# A nanobody against a Winogradskyella DUF4251 protein

A phenylalanine sits on a strand of the target, a DUF4251 domain-containing protein from Winogradskyella. That strand, the end of a helix and nearby loops bearing lysine and arginine form the site facing our nanobody.

Target sequence: MKKIVFILVCAVFTTYATAQQKQTQQDAFQSTYNSIKSLVQSKDYKFNGTFVYSNKNREQLTTDTNTLVVKRNNANVNIIGLSFNNKTITTKGSIQNYKVTFNDEKQIITINFKVNNAEFYLDIKPNGNTFLTAKSSGVTITQIGKLIKL

Starting nanobody: QVQLQESGGGLVQAGSSLRLACAATGSIFDIPNMGWYRQAPGKQRGMVAIISKGGSTEYADSVKGRFTISRDNAKNTVYLQMNSLKPEDTATYYCHADIISPSGGNLVMDDYWGQGTQVTVSS

In silico complex, binder last:
Amino acid sequence: MKKIVFILVCAVFTTYATAQQKQTQQDAFQSTYNSIKSLVQSKDYKFNGTFVYSNKNREQLTTDTNTLVVKRNNANVNIIGLSFNNKTITTKGSIQNYKVTFNDEKQIITINFKVNNAEFYLDIKPNGNTFLTAKSSGVTITQIGKLIKL
Amino acid sequence: QVQLQESGGGLVQAGSSLRLACAATGSIFDIPNMGWYRQAPGKQRGMVAIISKGGSTEYADSVKGRFTISRDNAKNTVYLQMNSLKPEDTATYYCHADIISPSGGNLVMDDYWGQGTQVTVSS
Repeated sequence: MKKIVFILVCAVFTTYATAQQKQTQQDAFQSTYNSIKSLVQSKDYKFNGTFVYSNKNREQLTTDTNTLVVKRNNANVNIIGLSFNNKTITTKGSIQNYKVTFNDEKQIITINFKVNNAEFYLDIKPNGNTFLTAKSSGVTITQIGKLIKL
Repeated sequence: QVQLQESGGGLVQAGSSLRLACAATGSIFDIPNMGWYRQAPGKQRGMVAIISKGGSTEYADSVKGRFTISRDNAKNTVYLQMNSLKPEDTATYYCHADIISPSGGNLVMDDYWGQGTQVTVSS
């Protein structure tokens, strides 16, 4: 009797632990996506770049070197390229053609907009890593970073 | 197509009240944010008040305590109650909304603007 009760109790605990681990992993991914979706919907956020890159080159950025701030219908953008290129995109003003796509199945968010003559495209991955492409007057600067709350 | 229609503007004396309304119509999945902006001649368009779907509000300092924003989510309508109006409140008032609608199997959020309603406050 003691051995049978012990085996039954272990089987229940093993099944419960496995189910809880799967749900915890899904909650972590879905929780990150929901948090960023809420942040994007608030239209009140900051992109902070961590690396600027090209096909062959990558440079680490210090905090607040490359920033894109969206506050309601205005943006303030300060972006520098790879150091050897000496390229910059700095602009502020009213946001034009703002469009966000939420792919809830893949947990991907894309953001497109213009400020003055500059175009911005953000591709936000499920873990929150954000790829920002900025284009202005023949200059293209690409970087990875994160969206954070203002 | 999605449209915003403002109403309620006009000419009033200083100290008077006005109530603006703006209704969103069309193919709408959700409206995370609605608000009012204003533009006086020679000035940039500025935020007056914003309200989220959950009821969280934000106001320009110049209107705090005098203006109240509210929304009716069932009617997709935002209101601006403007009390104790001053001549410096004279402007074109624009309704704005961030609207999510279906497109190509995804949900897409765009910003929408009304055509504007004139508010004139005389001394």

Every structure and outcome here is computed, with the effect of each edit inferred from how a model rates the interface and never from a measurement. Numbering runs sequentially along each chain, not by an antibody scheme. Edits are always in the binder, and each variant is built on and compared with the running best, initially the starting nanobody.

## The helix end and the basic loops

What happens if Pro32 goes to Asp in CDR1, Glu58 to Arg in CDR2 and Asn106 to Ala in CDR3? Computed binding goes down sharply. Originally, Pro32 rests against the target's Gln41, Glu58 forms a salt bridge with its Arg72, and Asn106 lies against its Thr101. The variant has no reliable placement, so we can neither read its contacts nor single out an edit.

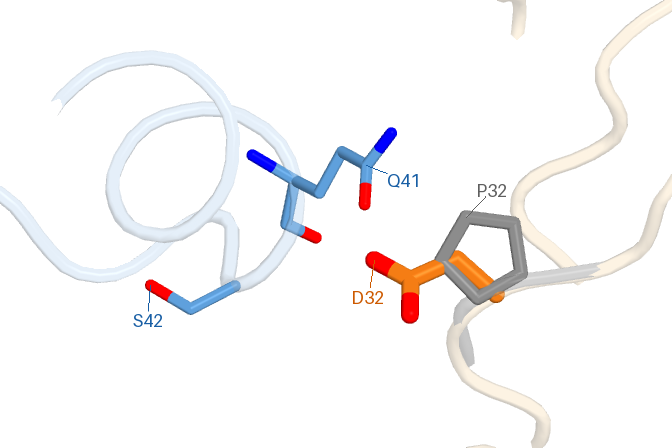
Pro32 to Asp, overlaid on the earlier pose near the target's Gln41 and Ser42, with the old side chain gray, the new one orange and target residues blue. These views use one predicted model apiece and draw its polar contacts as dashes; only those that persist from model to model count as bonds in the text.

And a single charge reversal in CDR3, Asp98 to Arg? This is predicted to weaken binding greatly. Asp98 makes a salt bridge with the target's Lys43. The model cannot place the variant with confidence, but a likely explanation is that a long, positive side chain now faces the lysine.

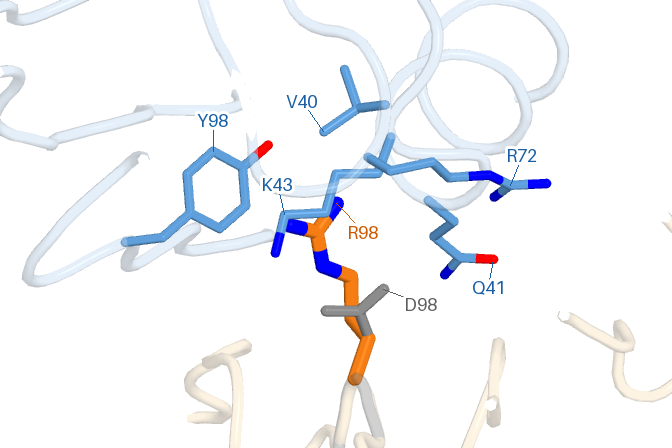
Asp98 to Arg, overlaid on the earlier pose near the target's Lys43, Arg72 and Tyr98.

How about His96 to Tyr, at the base of CDR3? Predicted binding is reduced. His96 only grazes the target's Lys43 and Asn73, and no dependable pose emerges for the tyrosine. The larger ring may fit poorly, though such faint contacts explain little.

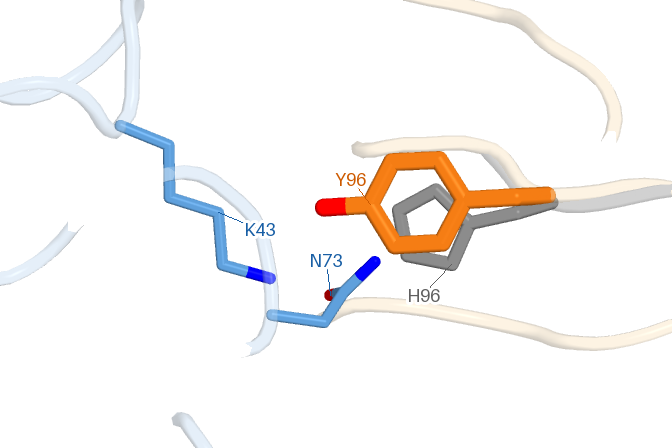
His96 to Tyr, overlaid on the earlier pose beside the target's Lys43 and Asn73.

## CDR3 and its neighbours along the target strand

What do Asp98 to Glu, Asn106 to Asp and Asp110 to Phe do together? The predicted effect is strongly negative. The original residues meet the target's Lys43, Thr101 and Lys99, respectively, and the new arrangement is uncertain. Glutamate keeps the charge at 98 but reaches farther, which could strain a salt bridge. Either companion edit could also be responsible.

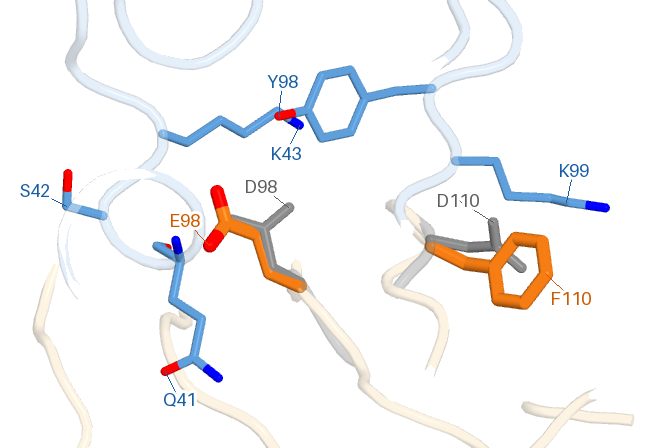
Asp98 to Glu and Asp110 to Phe, overlaid on the earlier pose near the target's Lys43 and Lys99.

Suppose we combine His96 to Asn, Asn106 to Gln and Met109 to Ile? The combination is predicted to be highly deleterious, and its pose is unresolved. Of the three original residues, Met109 does the most: it packs against the target's Gln41 and Val100 and shares a backbone hydrogen bond with that valine. Isoleucine branches close to the backbone and may not fill the same space, but it is not tested alone.

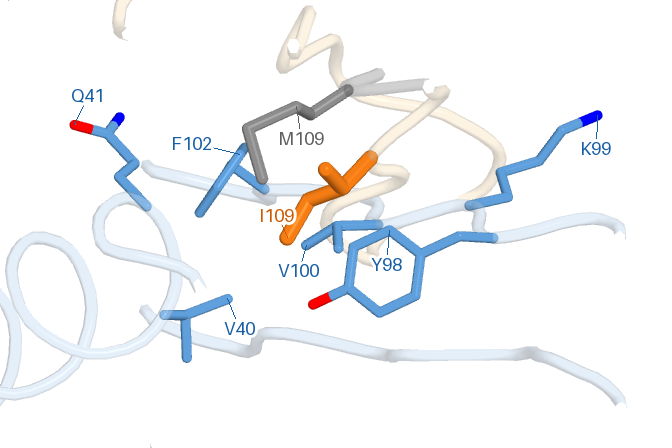
Met109 to Ile, overlaid on the earlier pose near the target's Gln41, Val100 and Phe102.

Where do Asp98 to Glu, Ile100 to Thr and Leu107 to Gly take us? Computed binding goes down a long way, with no trustworthy pose. Beyond lengthening the acid at 98, this shrinks two hydrophobic residues. Ile100 packs against the target's Gln41 and Phe102, while Leu107 hydrogen-bonds to that phenylalanine, backbone to backbone. Threonine offers less nonpolar surface than isoleucine, one possible cost among several.

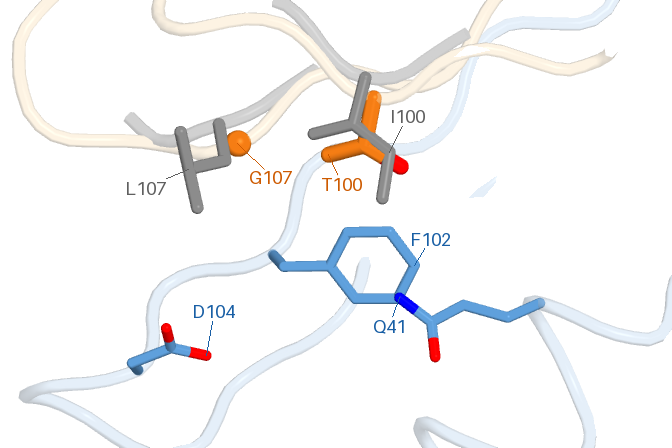
Leu107 to Gly and Ile100 to Thr, with the target's Gln41, Phe102 and Asp104.

What about Ile50 to Pro in CDR2, alongside Met109 to Arg and Asp110 to Thr? Predicted binding is greatly reduced. Ile50 lies against the target's Arg72, and the other two residues sit along its strand. The model finds no convincing arrangement for the variant. Putting a charge where methionine meets the target's Val100 could be costly, although these edits cannot be separated.

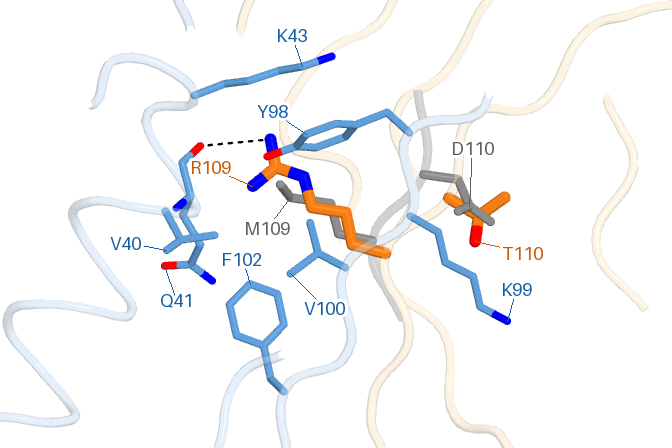
Met109 to Arg and Asp110 to Thr, with the target's Gln41, Lys99 and Val100.

Does Asp110 to Pro make a difference by itself? It is predicted to weaken binding. Asp110 packs against the target's Lys99, whereas the proline variant cannot be positioned reliably. Proline restricts the backbone, so it may disturb the neighbouring Met109 and its hydrogen bond to the target strand.

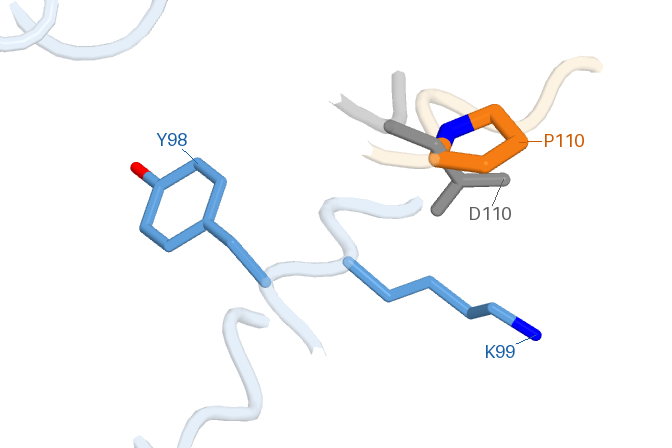
Asp110 to Pro, overlaid on the earlier pose beside the target's Tyr98 and Lys99.

How does the binder fare with Ile50 to Glu, Asn106 to Ser and Leu107 to Phe? The predicted effect is large and negative. The original residues contact the target's Arg72, Thr101 and Phe102, respectively. An acid near arginine and a ring near phenylalanine both sound reasonable, but chemical partners also need suitable geometry. With no firm pose, the cause stays open.

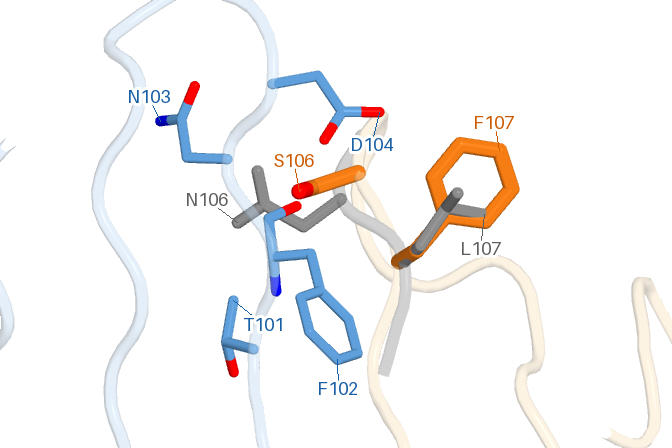
Leu107 to Phe and Asn106 to Ser, overlaid on the earlier pose near the target's Thr101, Phe102 and Asn103.

What if the only edit is Leu107 to Ile? Predicted binding is essentially unchanged, and the running best stays. The backbone hydrogen bond to the target's Phe102 survives, as one might expect of a contact that uses no side-chain atoms. Elsewhere, the binder's framework Tyr37 trades its hydrogen bond to the target's Asn73 for simple packing.

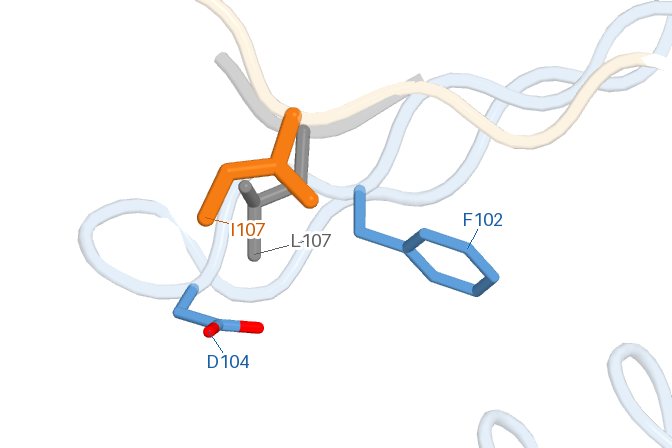
Leu107 to Ile, beside the target's Phe102 and Asp104.

And removing that side chain altogether, Leu107 to Gly? Computed binding goes up, and this becomes the running best. The same backbone bond to the target's Phe102 remains, so the contacts do not explain the gain. Perhaps glycine lets the loop settle more comfortably. It also suggests that the earlier loss with Gly107 involved its companions, Glu98 and Thr100.

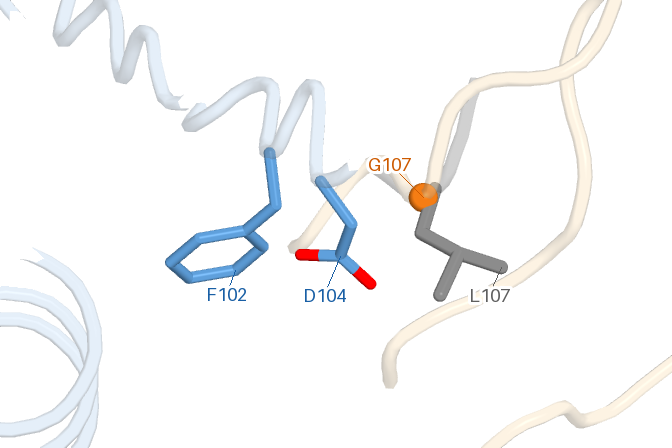
Leu107 to Gly, beside the target's Phe102 and Asp104.

With Gly107 in place, what does Asp110 to Ser do? The edit is predicted to be beneficial and is carried forward. Aspartate packed against the target's Lys99 without forming a salt bridge, while serine merely brushes its Tyr98 and Lys99. Lighter contact does not itself account for the gain, but an acid is evidently dispensable here in the model.

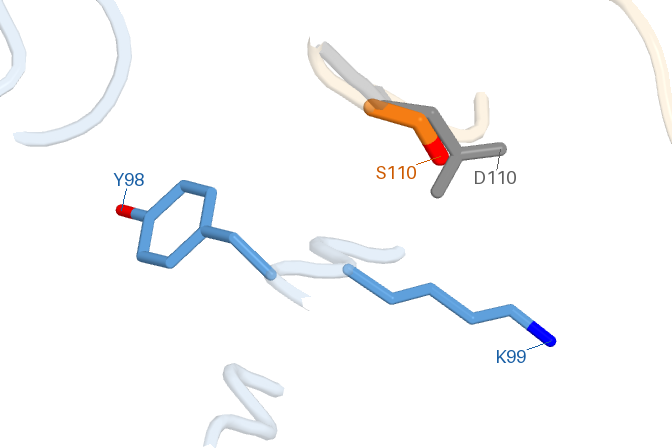
Asp110 to Ser, beside the target's Tyr98 and Lys99.

## Around the target's Gln41 and Lys43

What follows from Ile50 to Tyr, Asp98 to Lys and Ile100 to Trp? Together they are predicted to weaken binding severely, and the pose becomes uncertain. Large rings replace the isoleucines that pack against the target's Arg72 and Phe102, and a positive residue replaces the partner of its Lys43. That reversal echoes Asp98 to Arg, though crowding could contribute too.

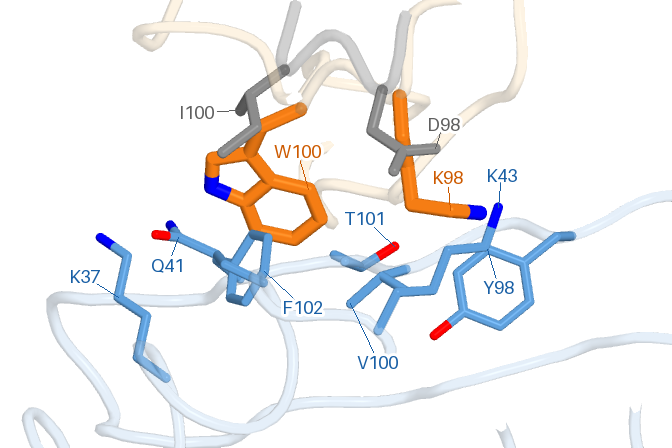
Ile100 to Trp and Asp98 to Lys, overlaid on the earlier pose near the target's Gln41, Lys43 and Phe102.

How much does Asn33 to Asp, in CDR1, matter? Computed binding goes down steeply. Asn33 hydrogen-bonds to the backbone of the target's Gln41, and the variant yields no credible pose. Aspartate has almost the same shape but lacks the amide that donates a hydrogen bond. Facing backbone oxygens at a helix end, its negative charge would probably be unwelcome.

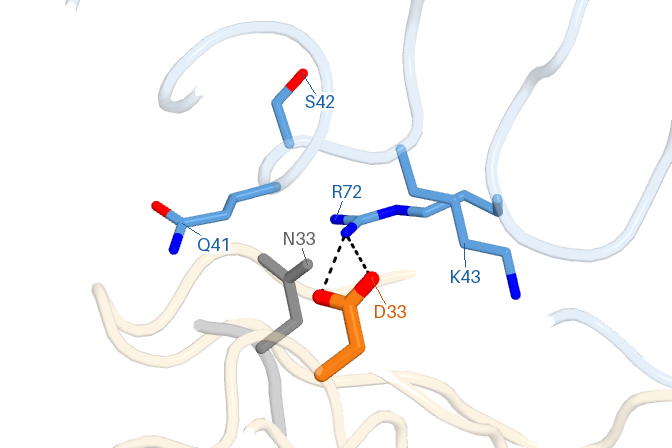
Asn33 to Asp, with the target's Gln41, Ser42, Lys43 and Arg72.

What of Asn33 to Arg, joined by Asp98 to Tyr and Gly107 to Pro? Predicted binding is much reduced. Arg33 bonds to the backbone of the target's Ser42 instead of Gln41, and approaches the like charge of its Arg72, which loses its packing with the binder's Ile50. Tyr98 of the binder only leans on the target's Lys43, whose salt bridge passes to the binder's Asp111. Pro107 keeps the backbone bond to the target's Phe102. Substitute contacts apparently do not compensate, though no one edit can be blamed.

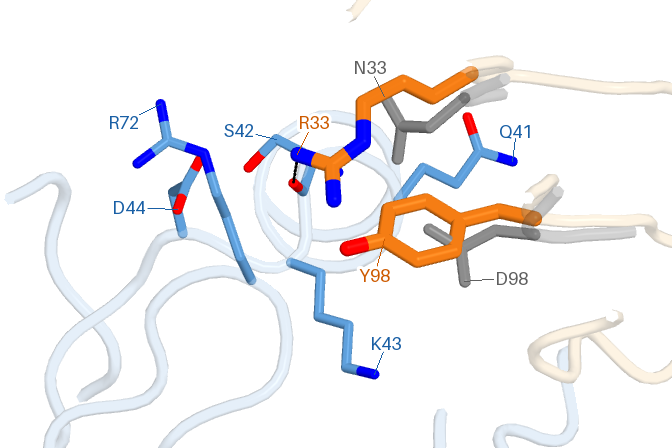
Asn33 to Arg and Asp98 to Tyr, with the target's Gln41, Ser42, Lys43 and Arg72.

## The target's Arg72 and the ends of its strand

What comes of Ile50 to Pro, with Pro102 to Arg and Ser110 to Arg in CDR3? Predicted binding is improved, and all three edits join the running best. Pro50 still packs against the target's Arg72, and binder position 102 has no consistent target contact before or after. Arg110 now lies against the target's Lys99 despite their like charges. That added packing may help, but no variant isolates it. Pro50 is at least tolerated here, unlike in its earlier company of Arg109 and Thr110.

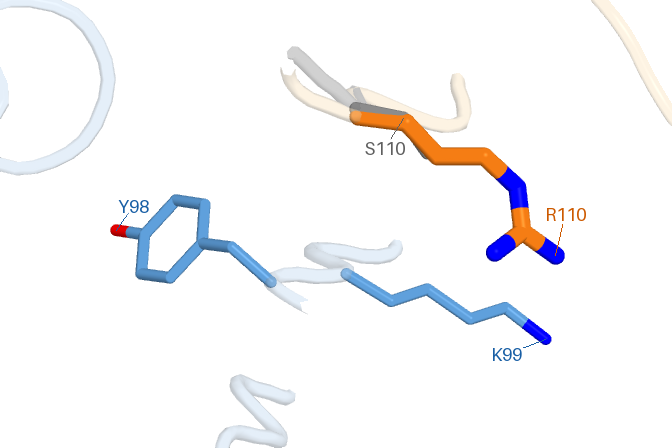
Ser110 to Arg, beside the target's Tyr98 and Lys99.

What does an acid do at 107, with Gly107 to Glu? The edit is predicted to be neutral, so glycine stays. Glu107 keeps the backbone bond, packs against the target's Phe102 and forms a salt bridge with its Lys37, while the binder's Asp111 gains packing and a hydrogen bond with the target's Tyr98. However, Glu107 also nears the target's negative Asp104, and the binder's Ile100 loses contact with the phenylalanine. The gains and losses may cancel.

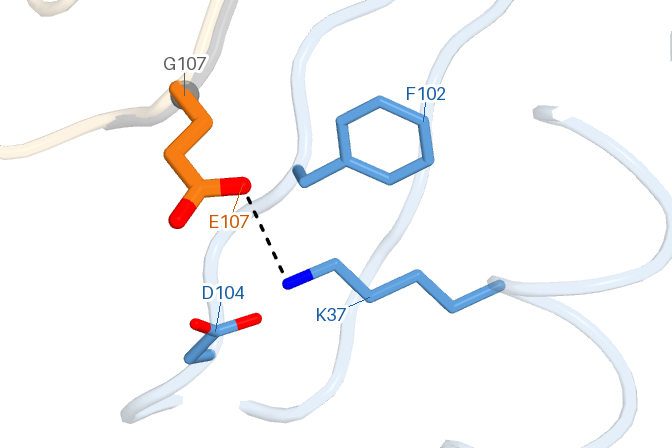
Gly107 to Glu, with the target's Lys37, Phe102 and Asp104.

And Glu58 to Arg, this time alone? Predicted binding is about the same, and the edit is not kept. In the running best, Glu58 has only slight contact with the target's Arg72. Arginine forms a salt bridge with the target's Asp44 but sits near that like-charged Arg72, plausibly an even trade. This points toward the other edits in the first variant, although the background has since changed.

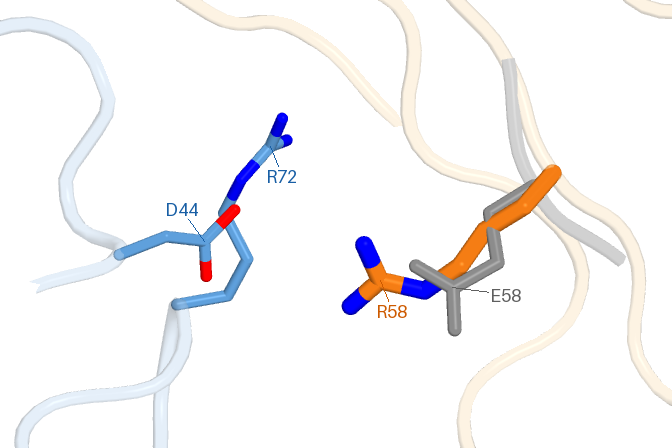
Glu58 to Arg, with the target's Asp44 and Arg72.

## The whole interface

The overall best carries Ile50 to Pro, Pro102 to Arg, Leu107 to Gly and Asp110 to Arg, the last by way of serine. Its predicted binding is greatly improved over the start, and its interface is modelled with confidence.

Final nanobody: QVQLQESGGGLVQAGSSLRLACAATGSIFDIPNMGWYRQAPGKQRGMVAPISKGGSTEYADSVKGRFTISRDNAKNTVYLQMNSLKPEDTATYYCHADIISRSGGNGVMRDYWGQGTQVTVSS

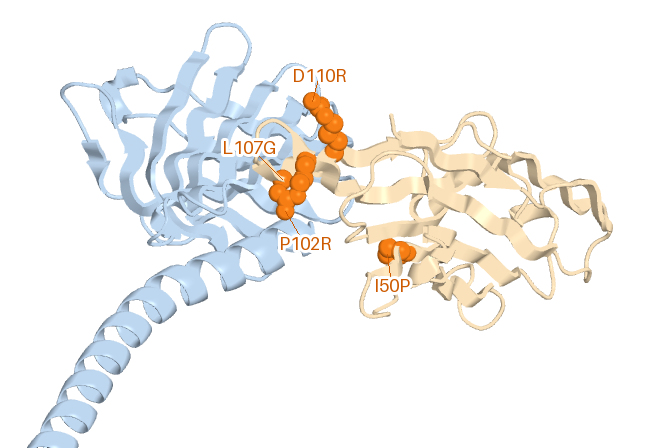
The final complex, with the target pale blue, the binder pale orange and side chains that differ from the start shown as orange spheres.

So what does this target want from a binder? The predictions favor a CDR3 that runs along its strand, with backbone bonds from binder positions 107 and 109 to the target's Phe102 and Val100. Glycine or glutamate suits 107, and serine or arginine can serve at 110. The best design keeps hydrophobic Ile100 and Met109 against the target's Gln41, Val108 against its Lys99, and Asn106 against its Thr101 and Asn103, though none of these is tested alone. Around them, the binder's Pro32 meets the target's Gln41, Pro50 meets its Arg72, and framework Tyr37 and Trp113 meet its Asn73.

The clearest predicted preferences are a neutral hydrogen-bond donor, asparagine, at binder position 33 for the helix end, and aspartate at 98 for the target's Lys43. The predictions argue against aspartate at 33, a positive charge at 98, tyrosine at 96 and proline at 110.